User: The target is a DUF2007 domain-containing protein from a Candidatus Aenigmatarchaeota archaeon.

Target sequence: MDAVFFIKKERYENIKNMLLSDDMVSRQSLDFRDNKVLGMENEGYYLKISGSKESIEKARKIIGSSGKELIGKEKELILKKINEQENDAVAGFGNIFG

Starting nanobody, numbered sequentially: EVQLVESGGGLVQAGGSLGLSCSASGLTLSDGTNGWYRQAPGKQREFVARILSGGKTYYADTVKGRFTISRDNAKNTVYLQMNSLKPEDTAVYYCSSLGQDASQYWGQGTLVTVSS

The two are predicted to dock like this:
Amino acid sequence: MDAVFFIKKERYENIKNMLLSDDMVSRQSLDFRDNKVLGMENEGYYLKISGSKESIEKARKIIGSSGKELIGKEKELILKKINEQENDAVAGFGNIFG
Amino acid sequence: EVQLVESGGGLVQAGGSLGLSCSASGLTLSDGTNGWYRQAPGKQREFVARILSGGKTYYADTVKGRFTISRDNAKNTVYLQMNSLKPEDTAVYYCSSLGQDASQYWGQGTLVTVSS
Repeated sequence: MDAVFFIKKERYENIKNMLLSDDMVSRQSLDFRDNKVLGMENEGYYLKISGSKESIEKARKIIGSSGKELIGKEKELILKKINEQENDAVAGFGNIFG
Repeated sequence: EVQLVESGGGLVQAGGSLGLSCSASGLTLSDGTNGWYRQAPGKQREFVARILSGGKTYYADTVKGRFTISRDNAKNTVYLQMNSLKPEDTAVYYCSSLGQDASQYWGQGTLVTVSS
């Protein structure tokens, strides 16, 4: 499962450290992106978490009112931007996978 | 300027072992969280392993027991020892670092190919 959160700028360092040190959440894929790196104007950060339903729920609880979970088109936009950056990197390796 | 440079990728037979390293410049790896991710063509980039500033480690279920992440603070280098390799481990492996600044840094990647 994938989930995308926005995290308020002023809460980011505390939330980041709590997520990274949580035994359940830190075993999952965590991708933190500054809004500016993704071309977004709002102050703050995005987190993409890929993992179990339970880990995502734990992350949701940790974030709480320090951010919000993105859904629908807003979620898909952020996922698209992240995927484009990652796929461009892999494409640079060409046909080496045969 | 921050640079992460992976090395150690190559072709290996199934059941074999391979060690990757990631040398850092422009930041101190032990001040932050470091990790390895991998991506095969047409797949999402997936988490492999993480080591926190305090040295605690985490692994994806798919590699737990086969892969070991470690860090040499004196060399400012993070490692991934991969044992019991399987064809499904074939991917470009990326080093990452998440320090005090806002975004993760990524290396250029190193290709690991596991043949049957």

Expert: All structures and binding outcomes here are computed predictions rather than measurements.

User: What's the likely effect of R50T+L52T+L98V+Q100L in the first trial?

Expert: Likely a large loss in binding. Originally, R50 and L52 in CDR2 rest against target L20, R50 hydrogen-bonds to the target backbone, and L98 in CDR3 contacts target K16 and F32. The variant has no reliable pose, and no single replacement can be blamed.

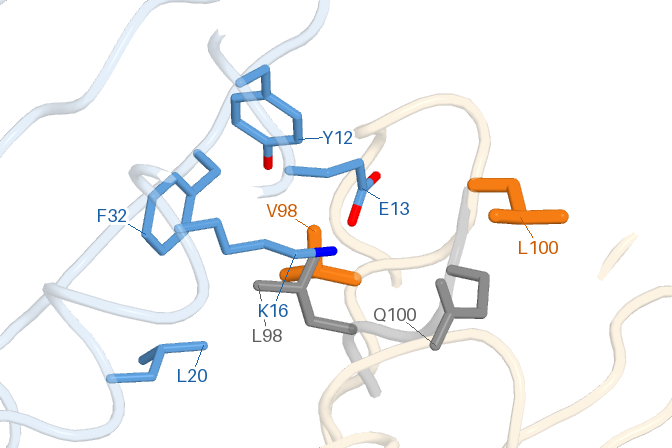
L98V and Q100L near target K16, L20 and F32, with old side chains gray, new ones orange and target residues blue. Each close-up shows one of several predicted models, with close polar atoms joined by dashes; the text counts only contacts that most of the models share.

User: Does L52M+Y58W+Y59R+L98S gain or lose affinity?

Expert: It is predicted to lose a great deal. These replacements disturb L52, L98 and Y58, which lies against target D23, S26 and R27. No convincing complex emerges, so the starting design remains the template.

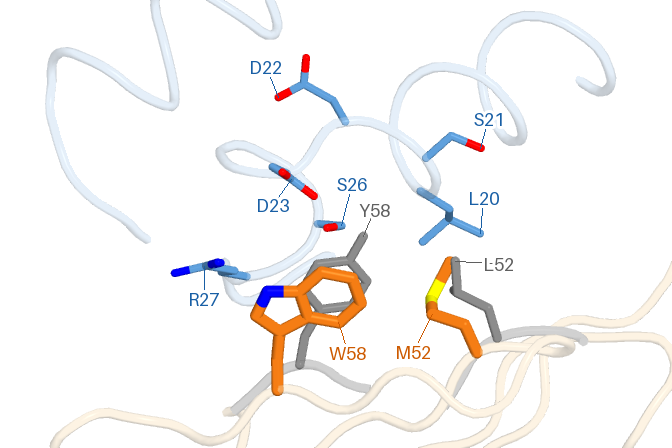
Y58W and L52M beside target L20, S21, D23 and R27.

User: Determine whether binding rises after D101Y.

Expert: Yes, predicted binding rises, making this the template. In CDR3, D101 has no steady contact, and tyrosine only grazes target K16. However, binder Q104 gains a hydrogen bond to the backbone of target L30, so the benefit may be indirect.

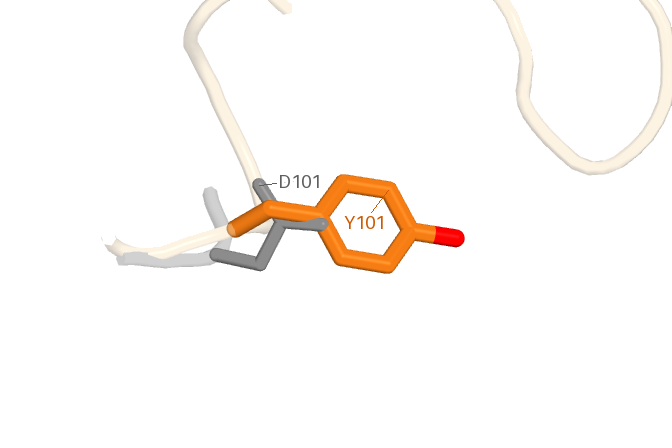
D101Y, with no target residue close enough to draw.

User: Predict the direction in which Y58R shifts affinity.

Expert: Downward; affinity likely drops. Arginine forms a salt bridge with target D23 but gives up tyrosine's hydrogen bond to the backbone of target S21. Binder K56 also loses its own bridge to D23, suggesting that the two positive side chains compete for one partner.

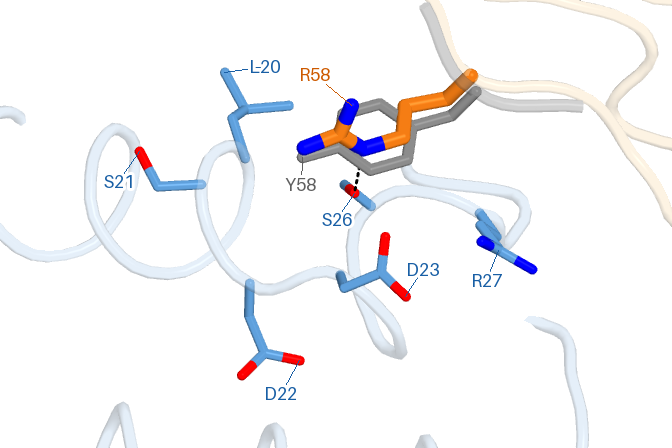
Y58R beside target S21, D23, S26 and R27.

User: What's the likely effect of Y59I?

Expert: Likely no real change. Either side chain at this CDR2 position merely brushes target R27, so the template keeps Y59.

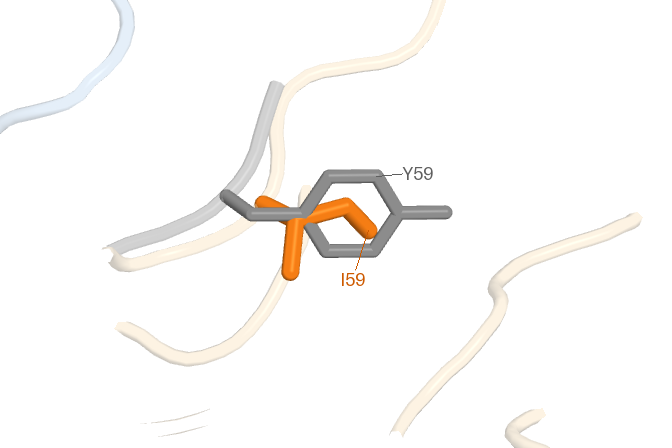
Y59I, with no target residue within drawing range.

User: Does L52F gain or lose affinity against the template?

Expert: It loses heavily in the prediction. Leucine fits against target L20 and S21, whereas phenylalanine leaves no dependable pose. The rigid ring may be too bulky for that spot.

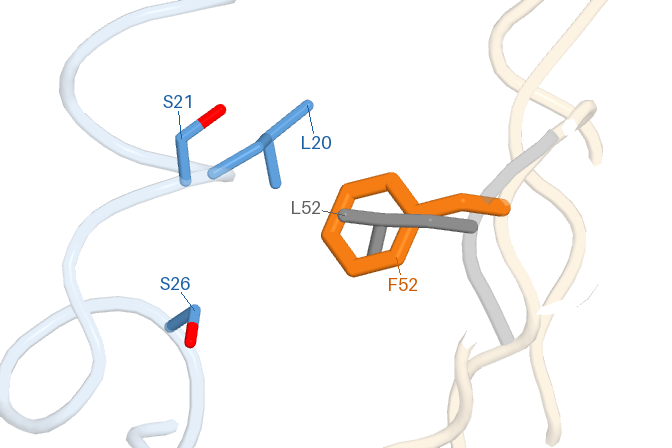
L52F near target L20, S21 and S26.

User: Does binding rise after A102S?

Expert: Yes, it is predicted to rise, and A102S joins the template. This CDR3 residue keeps its backbone hydrogen bond to target Y12 and stops packing against target Y45. Those contacts don't explain the gain.

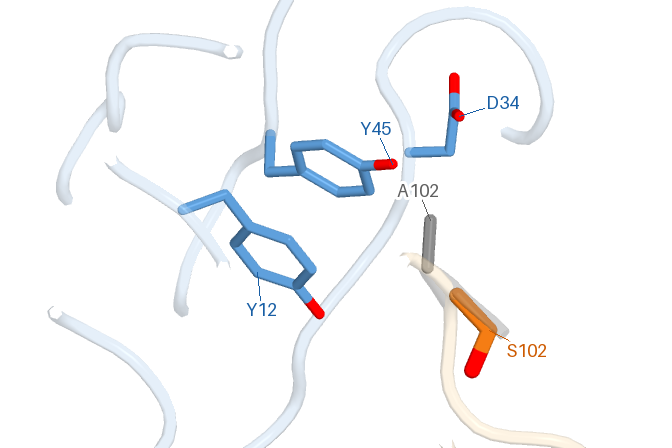
A102S near target Y12, D34 and Y45.

User: Which way does S103D shift affinity?

Expert: Downward, by the prediction. Aspartate keeps serine's hydrogen bond to the backbone of target D34 and adds packing against target R33 and D34, while binder Q100 loses contact with target E13. Placing a negative charge beside D34 may cost more than the packing returns.

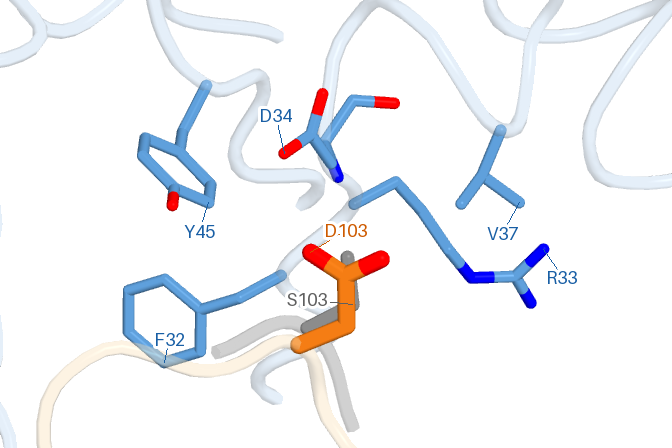
S103D beside target R33, D34 and Y45.

User: What's the likely effect of Y58F+G99P+Q100P+S103A?

Expert: Likely a gain in binding, and all four enter the template. F58 gives up tyrosine's hydrogen bonds but stays against target S26 and R27. In CDR3, P99 preserves the backbone hydrogen bond to target K16, P100 only skims target E13 and K16, and A103 trades a hydrogen bond for packing against target R33, D34 and Y45. Binder S102 gains a backbone bond to K16. The prolines may steady the loop, though no replacement can be credited alone.

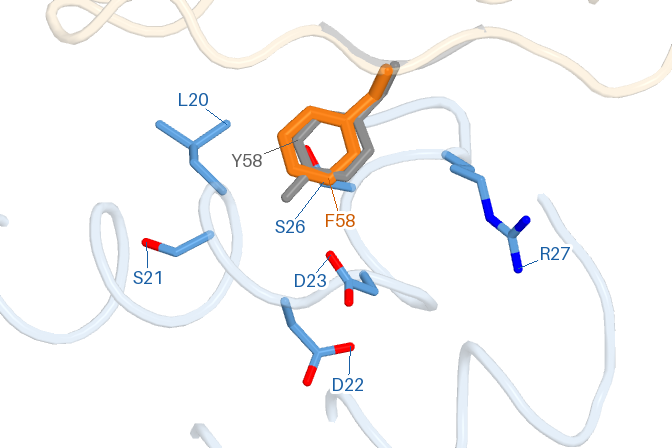
Y58F beside target S21, D23, S26 and R27.

User: Does R50E+F58L+L98A+Y101V gain or lose affinity?

Expert: A large loss is predicted, with no credible pose. The replacements reverse the charge at R50 and shrink three side chains that touch the target, including Y101, which now lies against target E13. Their separate costs are unknown.

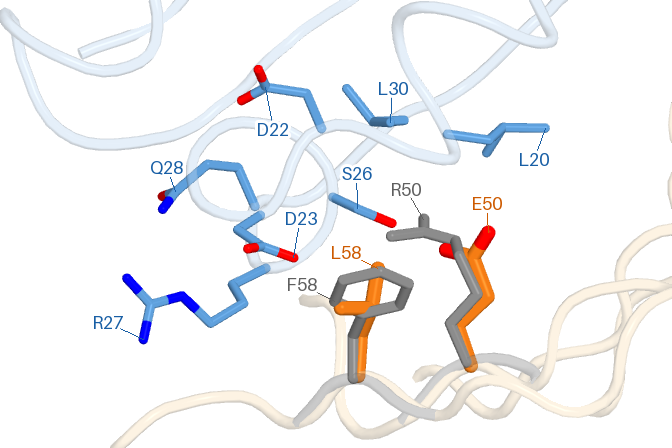
R50E and F58L laid onto the template's pose, near target L20, S26, R27 and L30.

User: Determine whether binding rises after F58Y+L98F+P100F+S102T.

Expert: No, predicted binding falls sharply. Y58 regains a hydrogen bond to target D23, F98 keeps leucine's partners, and F100 packs against target E13. But T102 lacks the backbone bond to target K16, binder Y37 leaves target S29, and binder R50 loses one bond to target S26. The bulkier CDR3 may unsettle the wider interface.

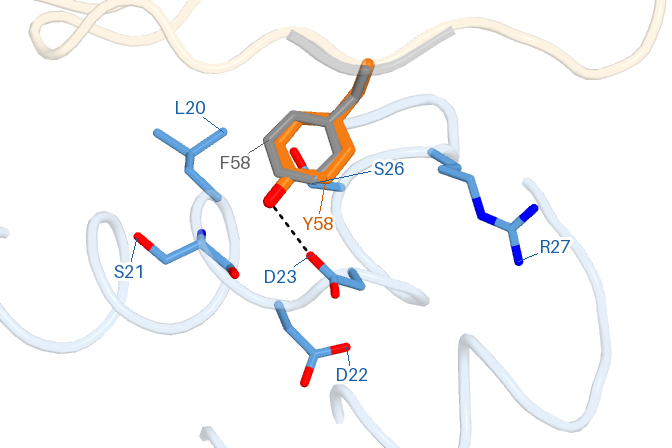
F58Y beside target D23, S26 and R27.

User: Predict how L98I shifts affinity.

Expert: Neither direction; affinity is likely unchanged. Isoleucine covers target K16, L20 and F32 as leucine does. Binder F58 gains contact with target S21, while binder S102 loses its bond to K16. The template keeps L98.

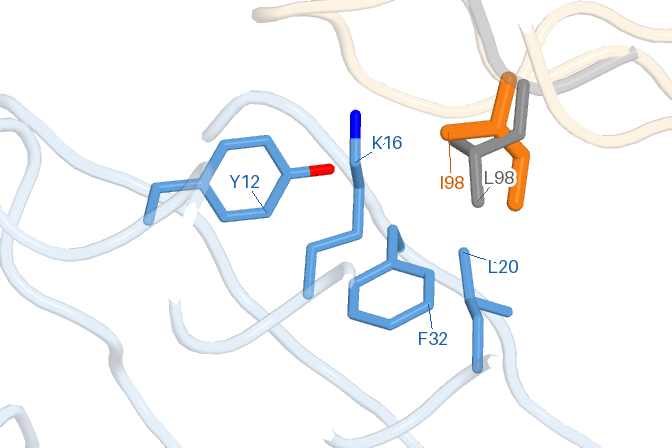
L98I among target Y12, K16, L20 and F32.

User: What's the likely effect of D31T?

Expert: Likely no real change, so it isn't kept. Neither residue at this CDR1 position touches the target steadily, although binder Y94 loses contact with target A89.

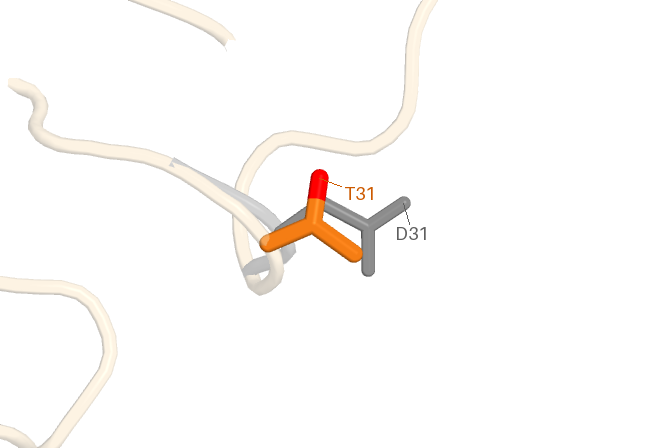
D31T, with no target residue near enough to show.

User: Does S53P gain or lose affinity?

Expert: Neither, according to the prediction. Serine and proline both lack a lasting target contact at this CDR2 position, and the template retains S53.

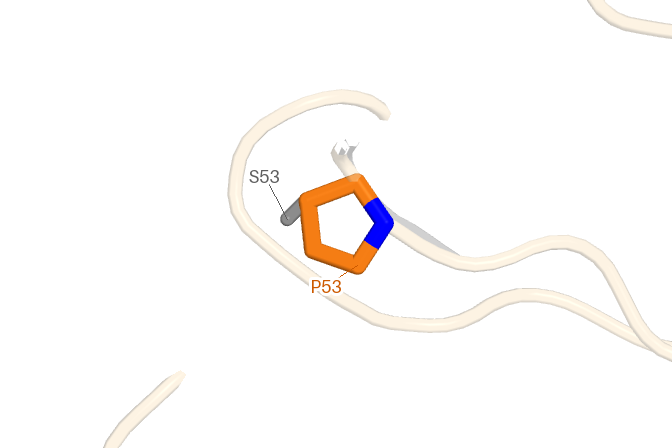
S53P, with no target residue close enough to appear.

User: Does binding rise after R50S?

Expert: No, it is predicted to fall steeply. Arginine lies across target L20 and L30 and hydrogen-bonds to both the backbone and side chain of target S26. Serine, apparently too short, does none of this. A few contacts form elsewhere, but binder Q39, F47 and K56 lose theirs with target N87, S29 and D23, respectively. Losing R50 could also help explain the results with R50T and R50E.

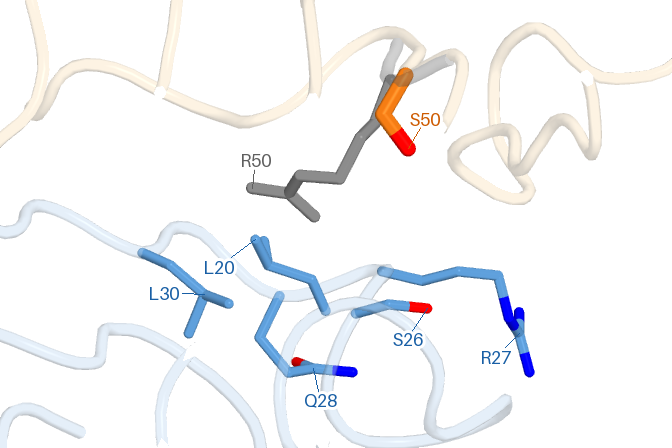
R50S near target L20, S26, Q28 and L30.

User: Which way does L52I+Y59R+P99L+S102F shift affinity?

Expert: Downward; affinity likely drops, and the template stands. I52, R59 and L99 preserve their predecessors' contacts, and binder Y101 gains a backbone bond to target Y45. However, F102 keeps only the bond to target Y12, and both it and binder L98 lose target K16. That may account for the drop, but the cause isn't isolated.

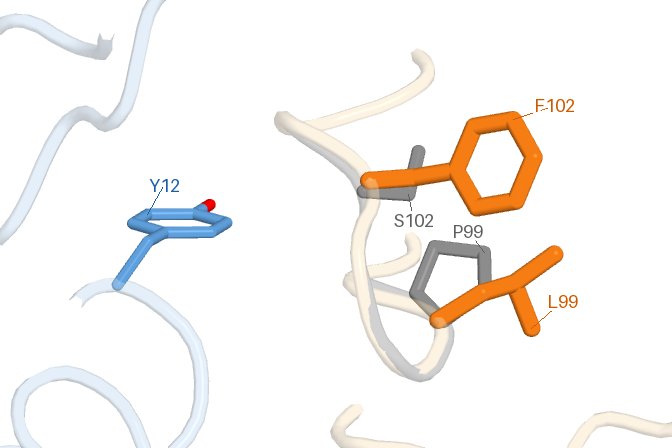
S102F and P99L near target Y12.

User: Which design is best overall, and what does this target want from a binder?

Expert: The best carries Y58F+D101Y+G99P+Q100P+A102S+S103A and is predicted to bind far better than the start.

Final sequence: EVQLVESGGGLVQAGGSLGLSCSASGLTLSDGTNGWYRQAPGKQREFVARILSGGKTFYADTVKGRFTISRDNAKNTVYLQMNSLKPEDTAVYYCSSLPPYSAQYWGQGTLVTVSS

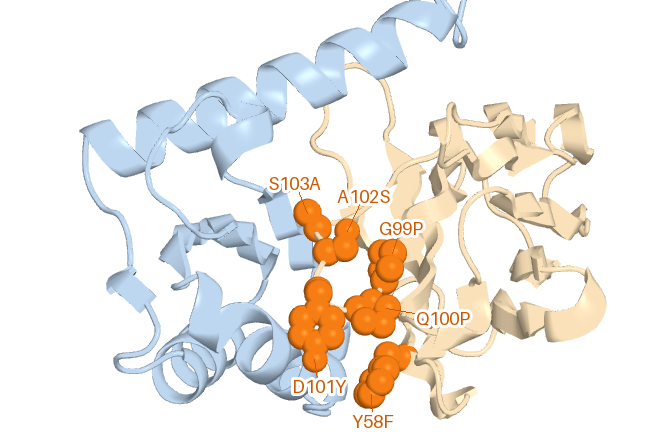
The final complex, with the target pale blue, the binder pale orange and side chains that differ from the start as orange spheres.

The predictions favor a CDR2 with arginine at 50, reaching target L20, S26 and L30, and leucine at 52 against target L20 and S21. They favor an aromatic residue at 58 against target S26 and R27, leaving target D23 to binder K56.

In CDR3, they favor leucine or isoleucine at 98 over target K16, L20 and F32, tyrosine at 101 and serine at 102. The prolines at 99 and 100 and alanine at 103 are supported only as a group with F58. Much of this loop's modelled hold comes from backbone hydrogen bonds, involving target Y12, E13, K16, L30 and F32.

The framework also contributes, with binder Y37 and F47 against target S29, and V92, Y94 and L111 against the helix bearing target V90 and F93, though these positions are untested. Binder positions 31, 53 and 59 tolerate the single replacements tried. The predictions argue against shortening R50, or placing phenylalanine at 52, arginine at 58 or aspartate at 103.